Refining a nanobody against a cyanobacterial DUF4926 protein

A phenylalanine stands out on a strand of the target, a DUF4926 domain-containing protein from Cyanobacteriota. Two glutamates lie nearby, and a loop adds a lysine and a histidine to the site. The binder is a nanobody, and both chains are numbered sequentially, without an antibody numbering scheme. All structures and outcomes here are computed, and none has been checked by experiment.

Target sequence: MMKPELLDVIELIVDVPKHNLKVGDQGTIVEQFTDTACEVEFTNDYGETLVCAAFSTDQFIVVWKNETRSWVSMCDRLTAIFDLLSGNRQEEVLNFARSLYQQQETA

Starting nanobody: DVQLQASGGGSVQAGGSLRLSCVASQNLSDMDVVGWYRQVPGSQRERVALILGDELIYAGSVEGRFTISRDNAKNSIYLQMNNLKPEDSAVYYCRALHSKAYWGQGTQVTVSS

At the start, the binder's V33, L50 and L97 surround that phenylalanine, target F33. Binder Y37, R47 and R95 meet target E31, and R95 also reaches E39. The CDR3 backbone hydrogen-bonds to that of target C52. Each variant is built on the running best and compared with it.

Introducing V33Q in CDR1 is predicted to lower binding sharply. The valine rests against target F33, whereas with glutamine no reliable complex emerges. A longer, polar side chain may be a poor partner for the ring.

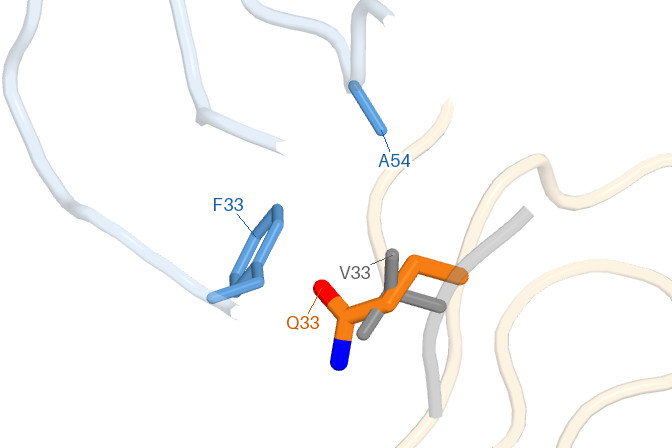
V33Q beside target F33 and A54, with the old side chain gray, the new one orange and target residues blue. Each close-up shows one of several predicted models, with close polar atoms joined by dashes; the description keeps to bonds found in a majority of the models.

Introduced together, V33L, L50V, L52W and S99L give a predicted affinity that is severely compromised. The model cannot place this binder with confidence. The first two changes reshape side chains that cover target F33, a possible cause, though none of the four is tested alone here.

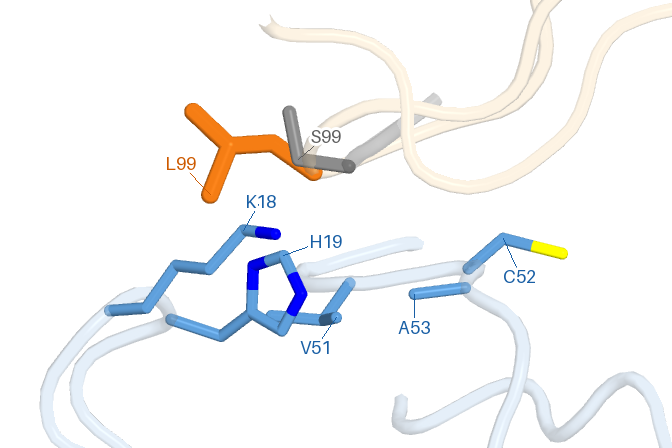
S99L with target K18, H19, V51, C52 and A53.

Combining D32Y, V33L, H98L and K100I probably impairs modelled binding greatly. The set removes the acid that pairs with target K18 and again enlarges the valine beside target F33. With no trustworthy pose, the blame cannot be divided.

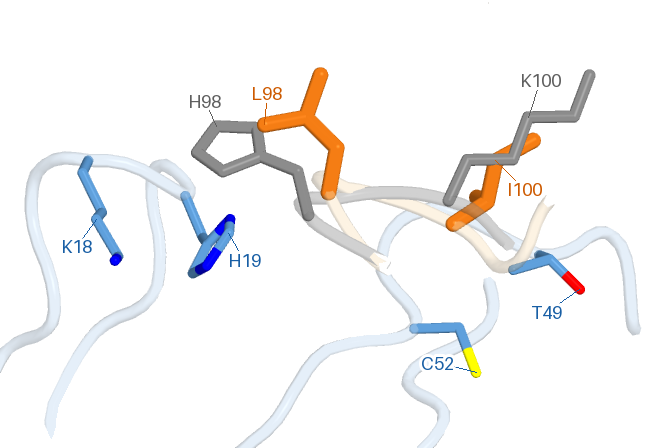
H98L and K100I near target K18, H19, T49 and C52.

Think of R95N in CDR3 as a major downgrade to predicted binding. Arginine forms salt bridges with both target E31 and E39, and the variant has no dependable binding mode. Short, neutral asparagine presumably cannot span the two acids or offset their charge.

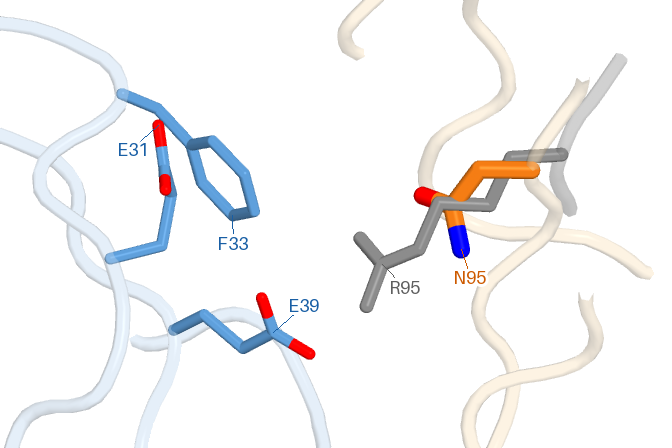
R95N with target E31, F33 and E39.

In the variant carrying D32Q, L50M, R95K and L97K, predicted recognition of the target is far poorer than in the running best. Docking becomes uncertain. Lysine keeps the charge at binder position 95 but lacks arginine's forked tip, while L97K puts a charge where leucine contacts target F33, E39, A53 and A54. Either could contribute.

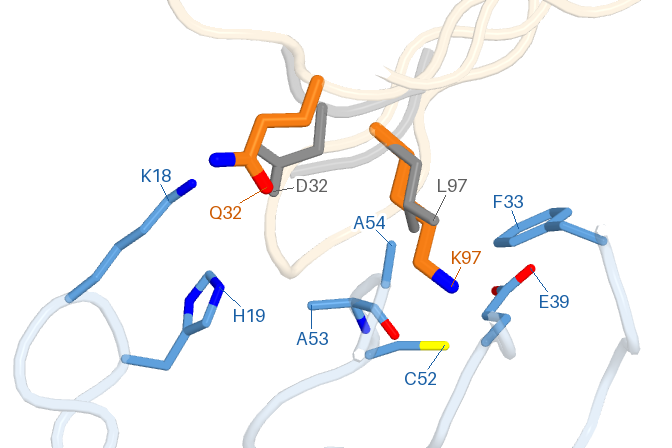
L97K and D32Q, laid onto the earlier design's pose, near target K18, F33, E39 and A54.

Introducing I57Q in CDR2 is expected to lower binding. Isoleucine lies against target T34, while glutamine only grazes T34 and F33. This edge of the site may prefer a nonpolar neighbor.

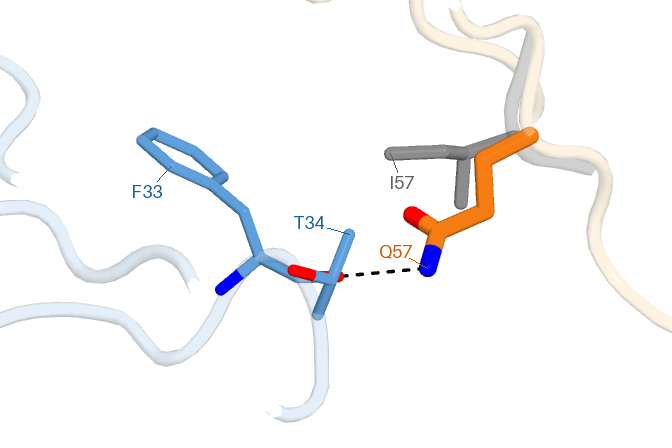
I57Q beside target F33 and T34.

Introduced alone, D32Q gives a predicted affinity that is roughly conserved. The salt bridge to target K18 gives way to packing against target A54 and a hydrogen bond to its backbone. The trade appears even, and the starting design remains the running best.

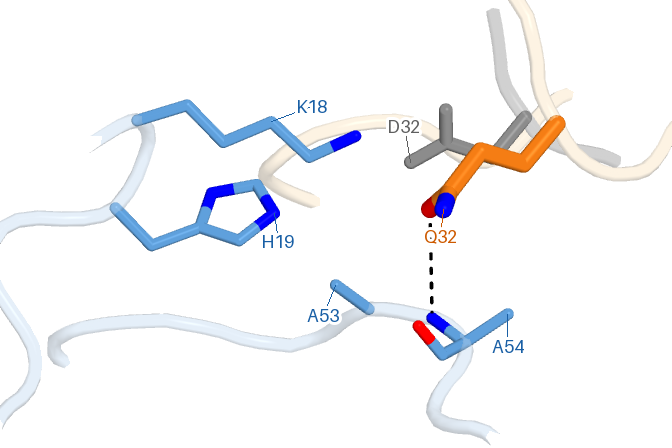
D32Q with target K18, H19, A53 and A54.

Together, L50I, L97F, H98T and S99D probably impair computed binding severely. No convincing complex forms. Two leucines on target F33 change shape at once, which might spoil the fit, but the four effects cannot be separated.

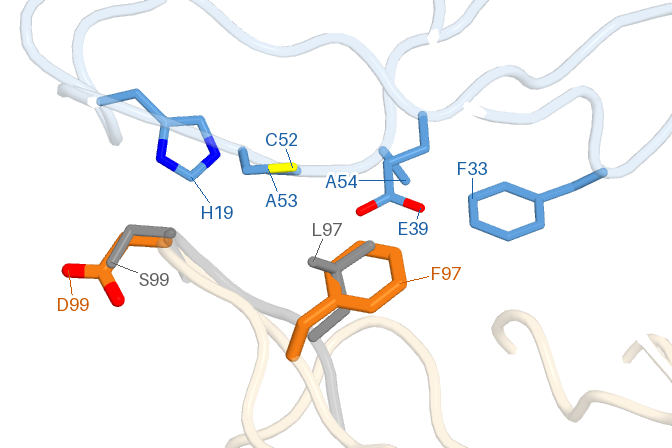
L97F and S99D near target H19, F33, E39 and C52.

Think of V33T, R95A, L97F and S99H as a steep downgrade to predicted binding. The pose is again unresolved. Alanine cannot make the arginine's two salt bridges, and two partners of target F33 are altered as well.

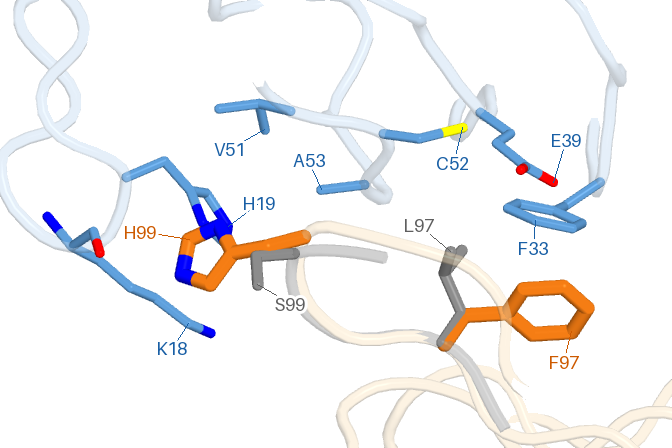
L97F and S99H, laid onto the earlier design's pose, near target H19, F33, E39 and C52.

With R95L, L97I, H98Y and S99W, modelled recognition is much poorer than in the running best. This rewritten CDR3 finds no reliable placement. Leucine offers target E31 and E39 no countercharge, so losing the arginine is a plausible factor once more.

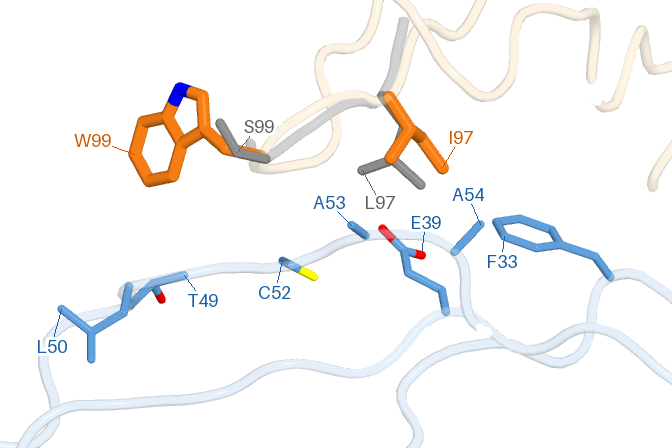
L97I and S99W near target F33, E39, C52 and A53.

Introducing S99D alone is predicted to raise binding. Serine and aspartate make the same backbone hydrogen bond to target C52, so the contacts do not explain the gain. A negative charge may suit the nearby target loop bearing K18 and H19. This variant becomes the running best, showing that a change from an unsuccessful combination can help on its own.

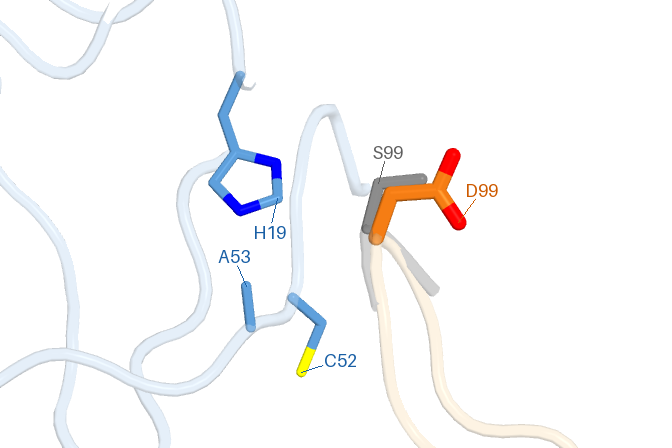
S99D with target H19, C52 and A53.

Introduced into that design, M31F, I57V, H98D and D99T give a predicted affinity that is compromised. Threonine keeps the backbone bond, hydrogen-bonds to target H19 and touches target V51, but gives up the negative charge. Valine loosens the isoleucine's contact with target F33 and T34, while binder positions 31 and 98 have little or no contact either way. New contacts evidently do not guarantee a gain.

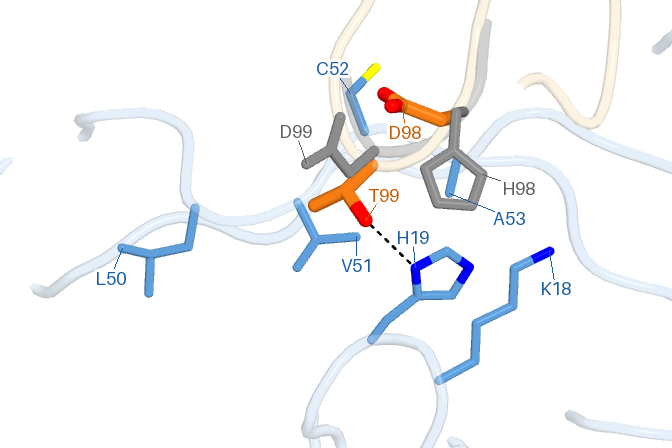
D99T and H98D near target K18, H19, V51 and C52.

L52W in CDR2 probably impairs modelled binding. Leucine skims target F33, T34, A37 and A54, whereas tryptophan settles against A37. That firmer contact does not account for the loss, though the large ring may be awkward to accommodate.

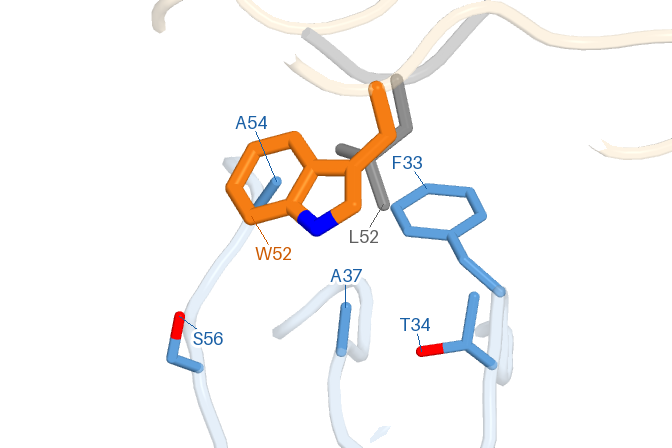
L52W with target F33, T34, A37 and A54.

Think of L50Q as a downgrade to predicted binding. Glutamine still lies against target F33 and adds a hydrogen bond to target E31, but binder R47 loses its salt bridge to that glutamate. The new amide may be displacing a better partner.

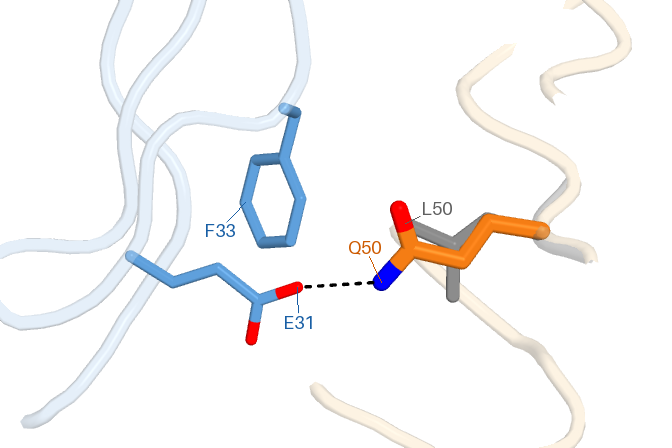
L50Q beside target E31 and F33.

In the variant with I57V, H98G, K100R and A101P, predicted recognition is improved over the running best. Proline nestles against target C52, where alanine only brushed target E39, and binder L52 now packs against target A37. Arginine keeps lysine's backbone bond to C52, while the valine and glycine touch the target only lightly. Glycine and proline might help CDR3 take a suitable shape, but no single change can claim the credit. All four are carried forward.

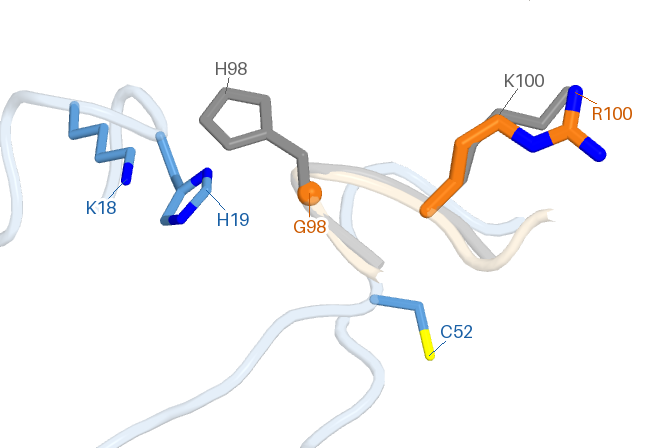
H98G and K100R near target K18, H19 and C52.

Introducing L28I, D30I, V34L and D99T is expected to lower binding. The three CDR1 positions have no lasting target contact before or after. Threonine retains the backbone bond and leans on target H19. Losing the aspartate may be the cost, although indirect effects from CDR1 are also possible.

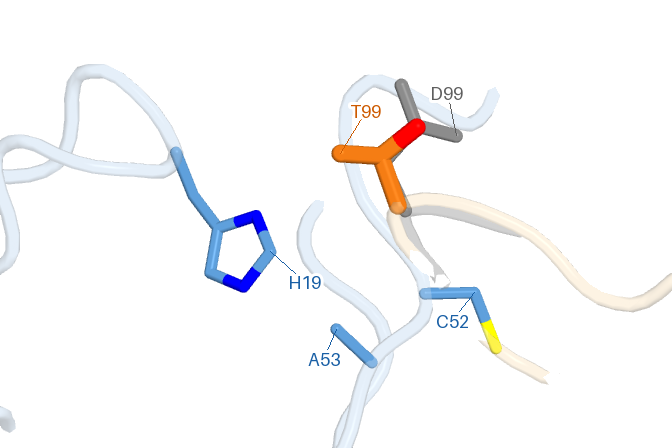
D99T with target H19, C52 and A53.

Introduced as a set, D30I, V34L, G98D and D99T give a computed affinity that is reduced. The new aspartate forms a salt bridge with target K18, which the isoleucine just reaches, and the leucine stays out of contact. Threonine again rests on target H19. Moving the acid one position along is not enough in this combination, despite the added bridge.

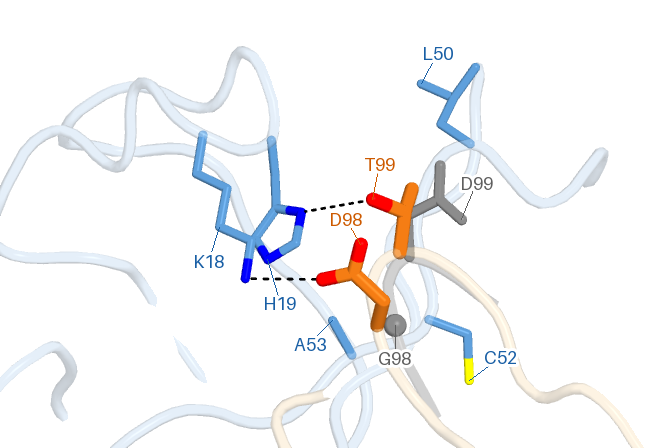
D99T and G98D near target K18, H19, C52 and A53.

D99K probably impairs predicted binding severely. The backbone bond to target C52 survives, but binder L52 loses its packing against target A37. Reversing the charge near target K18 and H19 may cause repulsion that shifts the binder, consistent with aspartate outperforming serine here.

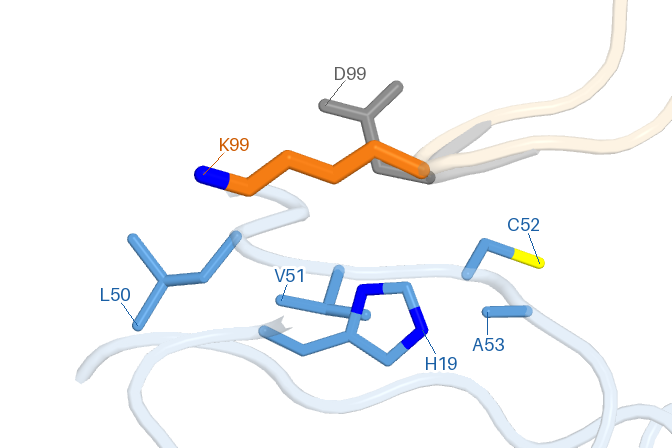
D99K with target H19, V51, C52 and A53.

The best design overall carries I57V, H98G, S99D, K100R and A101P. It is predicted to bind far better than the start, with a confidently modelled interface.

Final nanobody: DVQLQASGGGSVQAGGSLRLSCVASQNLSDMDVVGWYRQVPGSQRERVALILGDELVYAGSVEGRFTISRDNAKNSIYLQMNNLKPEDSAVYYCRALGDRPYWGQGTQVTVSS

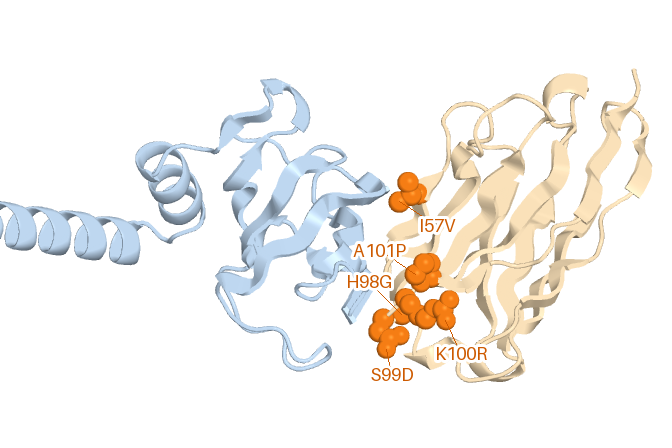
The final complex, with the target pale blue, the binder pale orange and side chains that differ from the start as orange spheres.

For this target, the predictions favor a close hydrophobic fit around F33, supplied by binder V33, L50 and L97. Glutamine is disfavored at the first two, while the evidence for keeping L97 comes only from combined changes. The target's E31 and E39 call for arginine at binder position 95, with binder Y37 and R47 also serving E31. Along target C52, the favored CDR3 pairs through its backbone and carries aspartate at position 99, ideally within the stretch G98, D99, R100 and P101.

Binder position 32 accepts aspartate or glutamine, and position 57 does best with a nonpolar side chain. The predictions argue against lysine at binder position 99, tryptophan at 52, and any new hydrogen bond that costs an existing salt bridge to target E31.